# Design review: a minibinder against the copper chaperone PCu(A)C

The target is the copper chaperone PCu(A)C from Actinomycetota, and the sequence used may be one domain of it. The site consists mostly of β-strands, which offer backbone hydrogen bonds alongside hydrophobic side chains.

Target sequence: MDIDVMLCDHAQVLQGKLFISGAGIDLVTLPAGAQPPYPVTFSVAGIIRVPWTATNSEHLLAFRLITEDGRDPLIAGPIPGDGVEAKLGGEMRFNVGRPPQLASGDEQLVPFSFTFNTLPLMEGGRFALAFELDGTEVRRLKVTVVVPSVTIQGP

Starting binder, 76 residues: GRALSQEADVTLPFAGSTVEVSLWLEAPDGSLLLSQTVTLQLDDDDDDDPADYRIRFSYIVDDDGDVEVEAEVTRR

Predicted complex (target, then binder):
Amino acid sequence: MDIDVMLCDHAQVLQGKLFISGAGIDLVTLPAGAQPPYPVTFSVAGIIRVPWTATNSEHLLAFRLITEDGRDPLIAGPIPGDGVEAKLGGEMRFNVGRPPQLASGDEQLVPFSFTFNTLPLMEGGRFALAFELDGTEVRRLKVTVVVPSVTIQGP
Amino acid sequence: GRALSQEADVTLPFAGSTVEVSLWLEAPDGSLLLSQTVTLQLDDDDDDDPADYRIRFSYIVDDDGDVEVEAEVTRR
Repeated sequence: MDIDVMLCDHAQVLQGKLFISGAGIDLVTLPAGAQPPYPVTFSVAGIIRVPWTATNSEHLLAFRLITEDGRDPLIAGPIPGDGVEAKLGGEMRFNVGRPPQLASGDEQLVPFSFTFNTLPLMEGGRFALAFELDGTEVRRLKVTVVVPSVTIQGP
Repeated sequence: GRALSQEADVTLPFAGSTVEVSLWLEAPDGSLLLSQTVTLQLDDDDDDDPADYRIRFSYIVDDDGDVEVEAEVTRR
């Protein structure tokens, strides 16, 4: 069993298909002069490849947002101006049924997406979304959040 | 109050399929404890087509500082 995942501006699932716009994200640039909390928006688009042997059994796909060095990201807390290191992520615990016409060499493609709206990051920097399938890391999507400096020489 | 909204789109590709979707934002000191789980199932007697769902997780901080967590499920 395997997955394909990518970062994108937007993704959705409709009629059993994945629709992706703005793929190829490795950099999220905030507006010049932005102040924390920094609103960060992106989507994860993915396909789980479920072989015949993995049907009718439970599996776990899990992911977390971490810093480049593996720490939990600094997120805006409930008190204004305060940041907290927080575990941010999600999981899908799934069981895929087996169609009678599915042969033992065939796979089912199971599309999914996650959209994160306006995540209140307290710091820019290098991050990763780390994906685990049945307890094993299988993918890591790197993303850099850039907070541009204001340059005095150029309005 | 403050509000956060995150979305998951998932597919149940055939009858008897199940999925449990969780999104979480958790601080170790308990100052942020936003966890919501949704379970979806495609019954054995359902149609042959995949069932697509959108789950919107909403986190709302009220005037007292209490956090409400809601999940809205839409079949697409």

Binder strand 1 pairs with the target strand running from Ser113 to Asn117, and binder strand 2 with the one from Lys87 to Asn95. All structures and outcomes here are computed, and none has been measured. Each mutant is made from, and compared with, the best design so far, called the parent sequence. Substitutions always refer to the binder.

## 1. D9N+S31L

Binder Asp9 touches target Gln12 and Val13 and hydrogen-bonds to the Val13 backbone, while binder Ser31 grazes target Pro78 and Val84. Computed binding is about the same, and the parent sequence stays. Asn9 trades the Val13 bond for one to target Ser113, possibly an even exchange, and Leu31 finds no lasting contact.

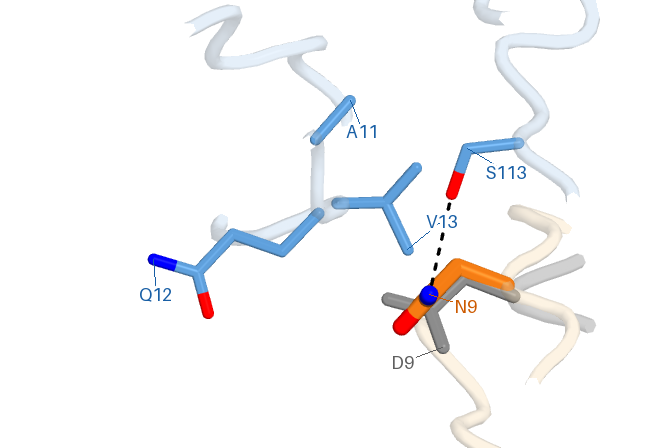
D9N beside target Gln12, Val13 and Ser113, with the old side chain gray, the new one orange and target residues blue. Throughout, dashed lines are the polar contacts of just the one model drawn; the text goes by what most predictions agree on, which may be fewer bonds.

## 2. S22P+L32M

Binder Ser22 pairs backbones with target Glu91, and binder Leu32 rests against target Pro78 and Val84. The predicted loss is large. No reliable bound arrangement emerges, so new contacts cannot be assigned. Proline lacks a backbone amide hydrogen and probably breaks the strand pairing, although its effect is not separated from that of L32M.

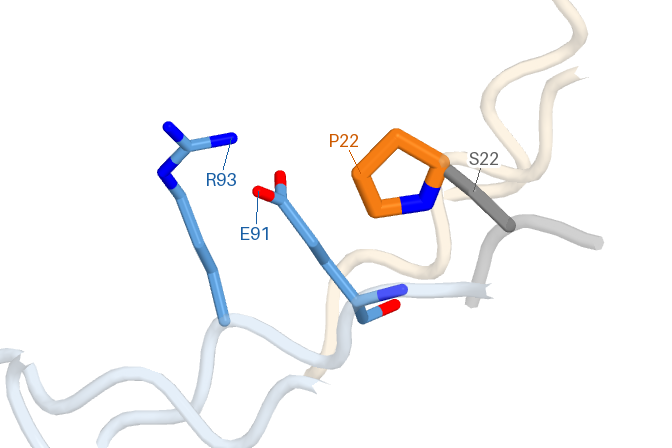
S22P with target Glu91 and Arg93.

## 3. S5D+F14N+Y59W

Binder Ser5 bonds through its backbone to target Asn117, binder Phe14 lies along the target loop from Gly97 to Pro100, and binder Tyr59 has no regular target partner. This mutant is expected to be a stronger binder and becomes the parent sequence. Asn14 hydrogen-bonds to target Gln108 and the Gly97 backbone, Asp5 keeps the backbone bond, and Trp59 makes no stable contact. The new polar bonds may explain the gain, but no substitution is tested alone.

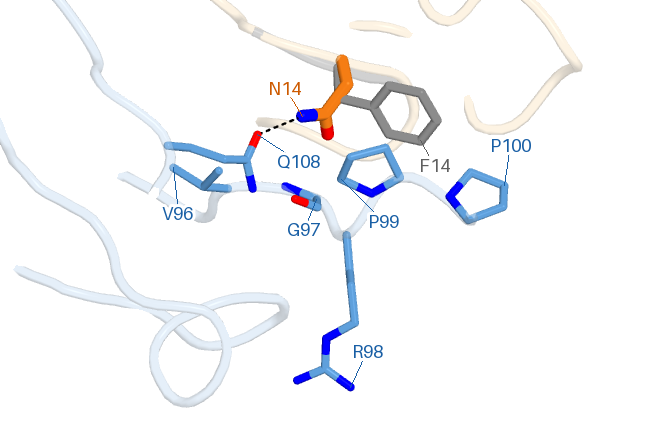
F14N with target Val96 through Pro100 and Gln108.

## 4. E7L+S17K+W24S

Binder Glu7 pairs with target Thr115, binder Ser17 bonds to the target Gly97 backbone, and binder Trp24 covers target Lys87 through Glu91. Computed binding goes down sharply. Leu7 and Ser24 retain their backbone pairing, Lys17 shifts to target Asn95, and binder Asn14 loses its contacts. Glycines leave a flat surface suited to an aromatic ring, so uncovering target Gly89 and Gly90 plausibly contributes, as may the loosened loop.

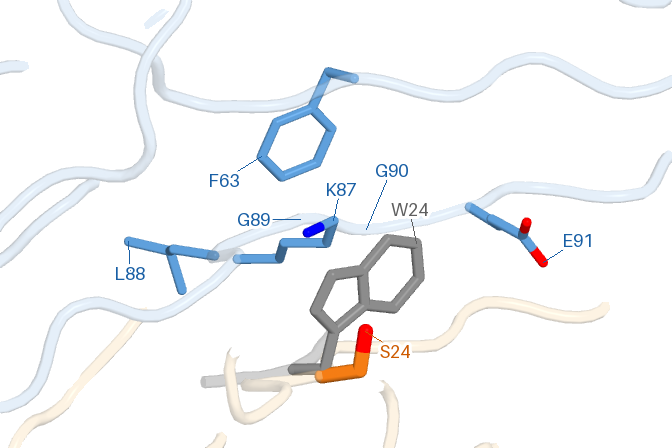
W24S with target Phe63 and Lys87 through Glu91.

## 5. T11V+P28D

Binder Thr11 sits against target Pro111, and binder Pro28 only brushes target Glu85. The pair is predicted to improve binding and is carried forward. Val11 reaches target Val13 as well as Pro111. Asp28 pairs backbones with Glu85 and forms a salt bridge with target Lys87, despite lying near the like charges of target Asp72 and Glu85. A better hydrophobic match at position 11, the amide and charge added at 28, or both could be responsible.

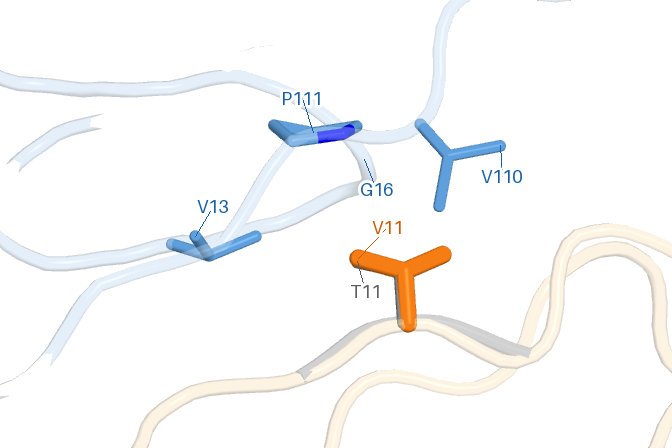
T11V with target Val13, Gly16, Val110 and Pro111.

## 6. D29K+D64E

Binder Asp29 has marginal contact with target Val84, and binder Asp64 has no consistent contact. The mutant scores far below the parent sequence. Neither new residue engages the target steadily. Binder Ala8 loses target Phe114 and binder Asp28 loses target Asp72, but these shifts do not clearly explain so large a drop.

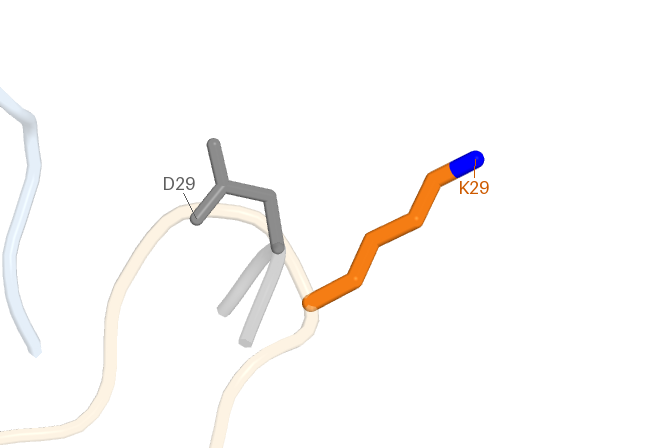
D29K, with the old binder laid onto the new pose and no target residue near enough to draw.

## 7. V10W+W24I

Binder Val10 touches target Met92, while binder Trp24 spans target Lys87 through Glu91. The result is a large predicted loss. Trp10 reaches target Ile48, Met92, Phe94, Val110 and Phe112, whereas Ile24 gains target Arg64 but no longer lies against Leu88 and Gly89. Removing the ring at 24 may outweigh the added contacts, or Trp10 may itself be too bulky.

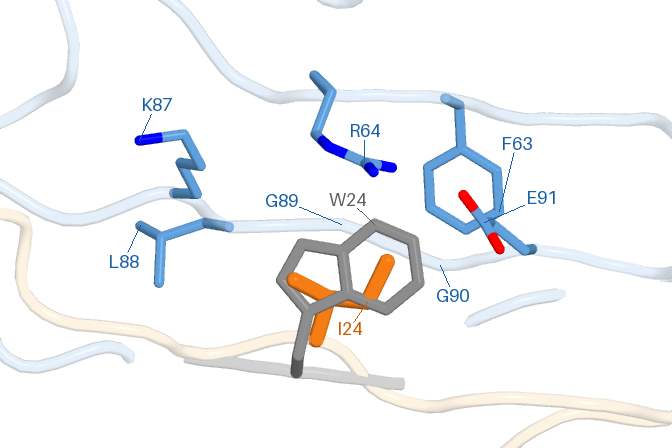
W24I with target Phe63, Arg64 and Lys87 through Glu91.

## 8. L25Y+A27Y

Binder Leu25 contacts target Ile75 and Leu88, and binder Ala27 contacts target Val84. This mutant is expected to be a weaker binder. The tyrosines keep those partners. Tyr25 adds target Leu119, while Tyr27 spreads toward target Pro78 and bonds to the Ala76 backbone. Binder Arg2 and Ser31 lose their hold on Pro78, suggesting that the rings fit at the expense of neighbouring interactions.

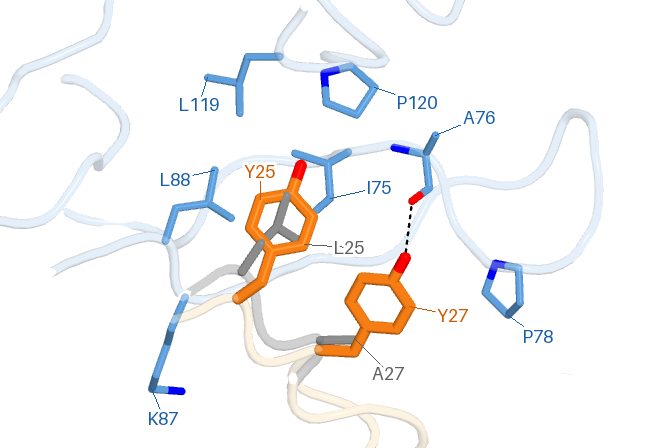
L25Y+A27Y with target Ile75, Ala76, Pro78, Leu88 and Leu119.

## 9. Q6R+E26G+A27S

Binder Gln6 lies against target Phe116 and bonds to the Asn117 backbone. Binder Glu26 pairs with target Lys87, and binder Ala27 meets target Val84. Together the substitutions are predicted to impair binding severely. Arg6 keeps Phe116 but loses the hydrogen bond, Gly26 still pairs, and Ser27 leaves Val84. The lost contacts may contribute, as may glycine's poor ability to stabilize a strand.

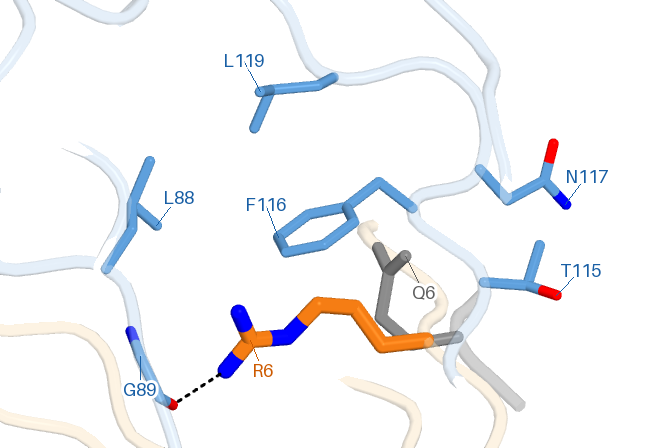
Q6R with target Leu88, Phe116, Asn117 and Leu119.

## 10. V21K+L23H

Binder Val21 lightly touches target Glu91, Met92 and Phe114, and binder Leu23 rests on Phe114. Computed binding goes down steeply. Lys21 lies against Met92, but His23 leaves Phe114 and only skims target Gly89 and Gly90. Binder Val19 also loses target Phe94. Charged and polar groups are probably costly to bury against this hydrophobic patch.

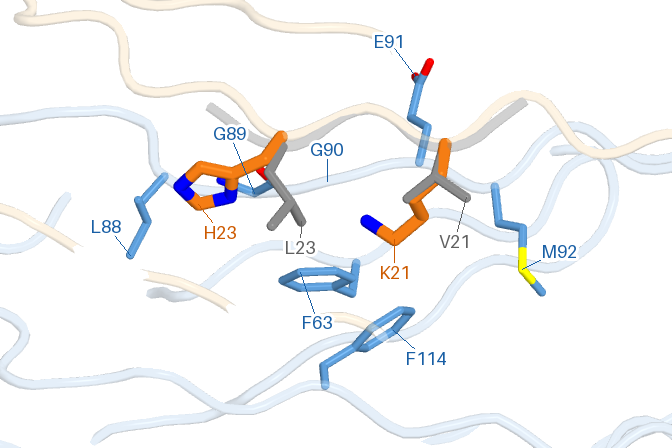
V21K+L23H with target Gly89, Gly90, Met92 and Phe114.

## 11. T18S+E68S

Binder Thr18 pairs with target Asn95, and binder Glu68 has no persistent target contact. The mutant scores about level with the parent sequence, which is retained. Ser18 preserves the pairing, which apparently does not need threonine's methyl group. Binder Arg2 loses its bonds to target Gly77 and Pro78 without evident cost.

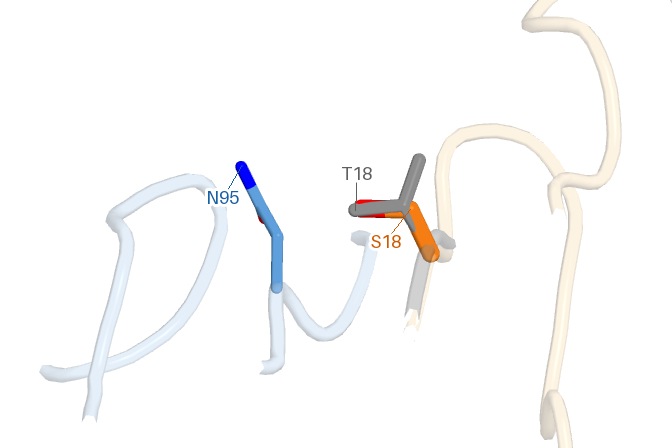
T18S with target Asn95.

## 12. A8N+S17Y

Binder Ala8 sits against target Phe114, and binder Ser17 bonds to the target Gly97 backbone. A much weaker binder is expected. Asn8 scarcely contacts Phe114. Tyr17 lies along target Asn95 and Gly97 and bonds to target Asn56, giving up the Gly97 bond. A polar amide probably suits the phenyl ring poorly, and the loop may prefer a small residue at 17, consistent with mutant 4.

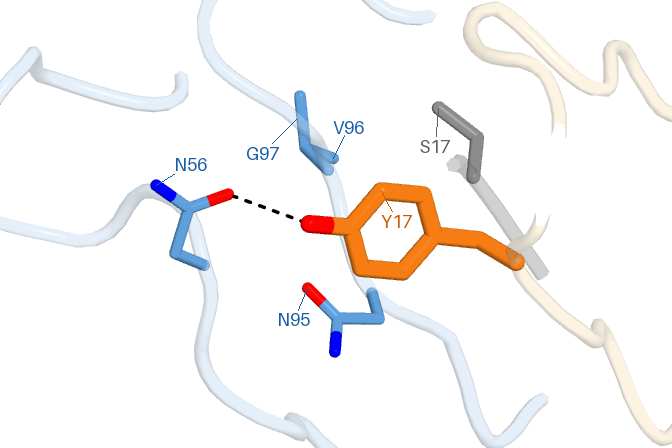
S17Y with target Asn56, Asn95, Val96 and Gly97.

## 13. Q6E+A8F+E20D

Binder Gln6 engages target Phe116 and Asn117, binder Ala8 touches target Phe114, and binder Glu20 pairs with target Arg93. This combination scores far below the parent sequence. Glu6 contacts Phe114 and Phe116 but loses the Asn117 bond, Phe8 adds target Phe63, and Asp20 stays paired. Charged glutamate cannot donate a side-chain hydrogen bond as glutamine does, which may matter alongside crowding at 8 and aspartate's low strand propensity.

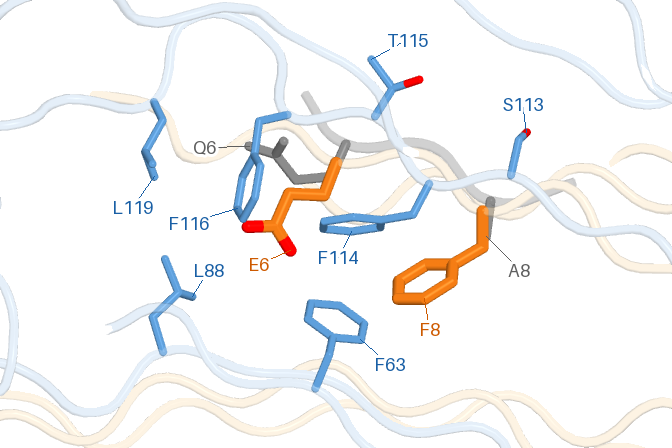
Q6E+A8F with target Phe63, Phe114 and Phe116.

## 14. D5L+A27N

Binder Asp5 bonds through its backbone to target Asn117, and binder Ala27 rests on target Val84. A large predicted loss follows. Leu5 pairs backbones with Asn117, while Asn27 makes only faint contact with target Val84 through Ala86. Binder Leu4 also loses target Pro120. A larger polar residue may fit poorly beside Val84, though D5L could share the cost.

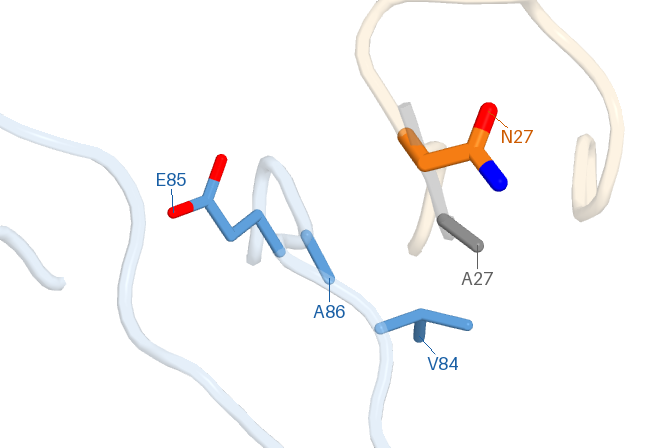
A27N with target Val84, Glu85 and Ala86.

## 15. V10I+V19I+A27K

Binder Val10 touches target Met92, binder Val19 touches target Met92 and Phe94, and binder Ala27 touches target Val84. The changes are predicted to impair binding greatly. Ile19 keeps its partners, but Ile10 and Lys27 make only glancing contacts. This again suggests a preference for alanine at 27, without ruling out crowding by the isoleucines.

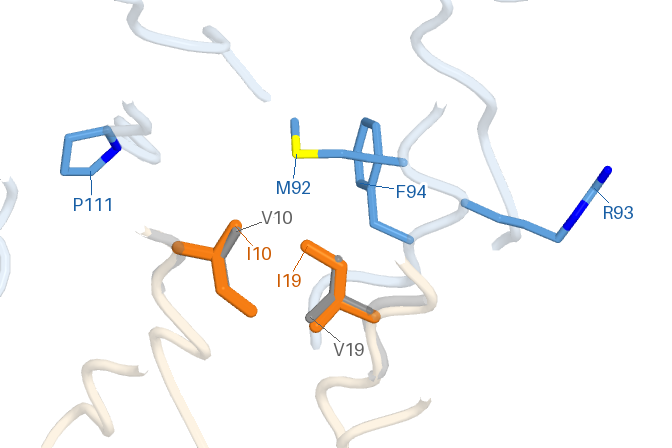
V10I+V19I with target Met92, Arg93, Phe94 and Pro111.

## 16. R2D+Q6E+E7W

Binder Arg2 bonds to the backbone of target Gly77 and Pro78 and touches Pro80. Binder Gln6 engages target Phe116 and Asn117, and binder Glu7 pairs with target Thr115. Computed binding goes down markedly. Asp2 disengages and Glu6 again lacks the Asn117 bond, although Trp7 adds contacts with Thr115 and Asn117. Replacing hydrogen-bond donors with carboxylates is a plausible cause.

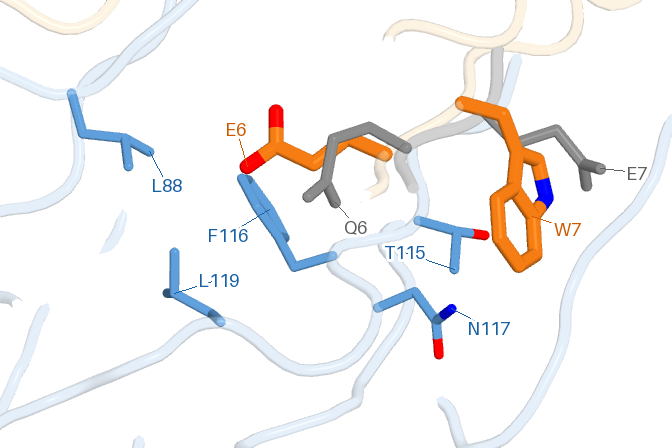
Q6E+E7W with target Thr115, Phe116 and Asn117.

## 17. A3M+R54H

Binder Ala3 just reaches target Thr118, and binder Arg54 hydrogen-bonds to target Gln12. The mutant scores below the parent sequence. Neither Met3 nor His54 holds a target contact, binder Arg2 loses its hydrogen bonds, and binder Leu4 leaves target Pro120. Histidine may be too short to reach Gln12, or methionine may unsettle the start of strand 1.

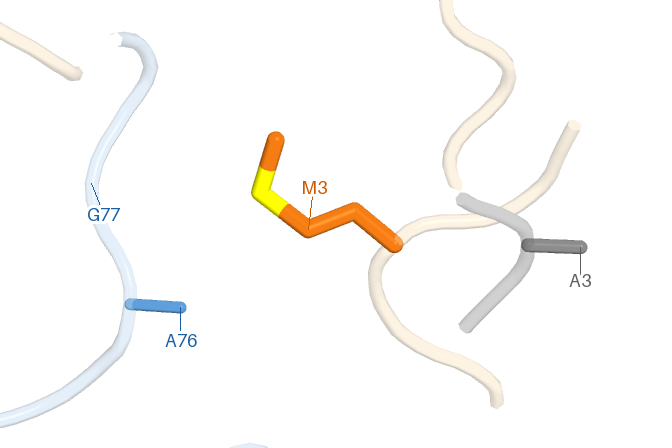
A3M with target Ala76 and Gly77.

## The resulting design

The best design is mutant 5, which carries S5D+T11V+F14N+P28D+Y59W. It is expected to be a stronger binder than the starting design, and its interface is predicted with confidence.

Final sequence: GRALDQEADVVLPNAGSTVEVSLWLEADDGSLLLSQTVTLQLDDDDDDDPADYRIRFSWIVDDDGDVEVEAEVTRR

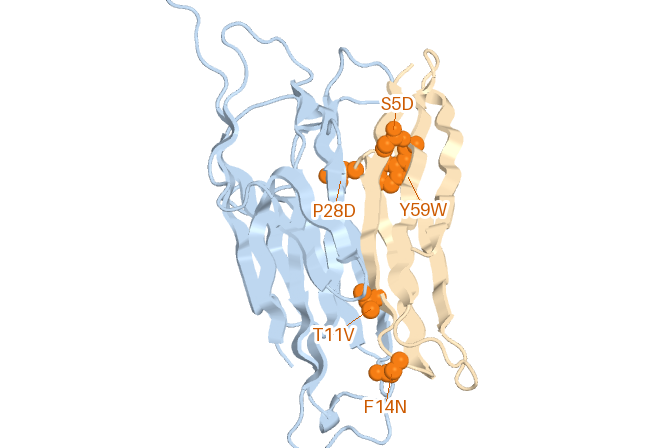
The whole final complex, with the target pale blue, the binder pale orange and side chains that differ from the start as orange spheres.

## What this target wants from a binder

The predictions favor two binder strands paired with the target backbone: positions 5, 7 and 9 along target Asn117 to Ser113, and the even positions from 18 to 26 along target Asn95 to Lys87. Every mutant combines substitutions, so individual side-chain preferences are inferences.

Small and medium hydrophobic side chains are favored on the nonpolar surface. Binder Ala8 and Leu23 meet target Phe114, binder Val10 and Val19 meet target Met92, and binder Val11 meets target Val13 and Pro111. Binder Leu25 suits target Ile75 and Leu88, and binder Ala27 suits target Val84. The place for a broad ring is binder position 24, over target Gly89 and Gly90.

At the margins, the predictions favor polar groups with specific partners: binder Gln6 with the target Asn117 backbone, binder Asn14 and Ser17 with the target Gly97 backbone, binder Asp28 with target Glu85 and Lys87, and binder Arg54 with target Gln12. Conservative changes at binder positions 9 and 18 appear tolerated.

In the binder, the predictions argue against proline within a paired strand, polar or charged residues at 8, 21, 23 or 27, charge at 6, and removal of the ring at 24. Extra bulk also warrants caution: large aromatics at 8, 10, 25 and 27 touch more of the target, yet every mutant carrying them is predicted to bind less well.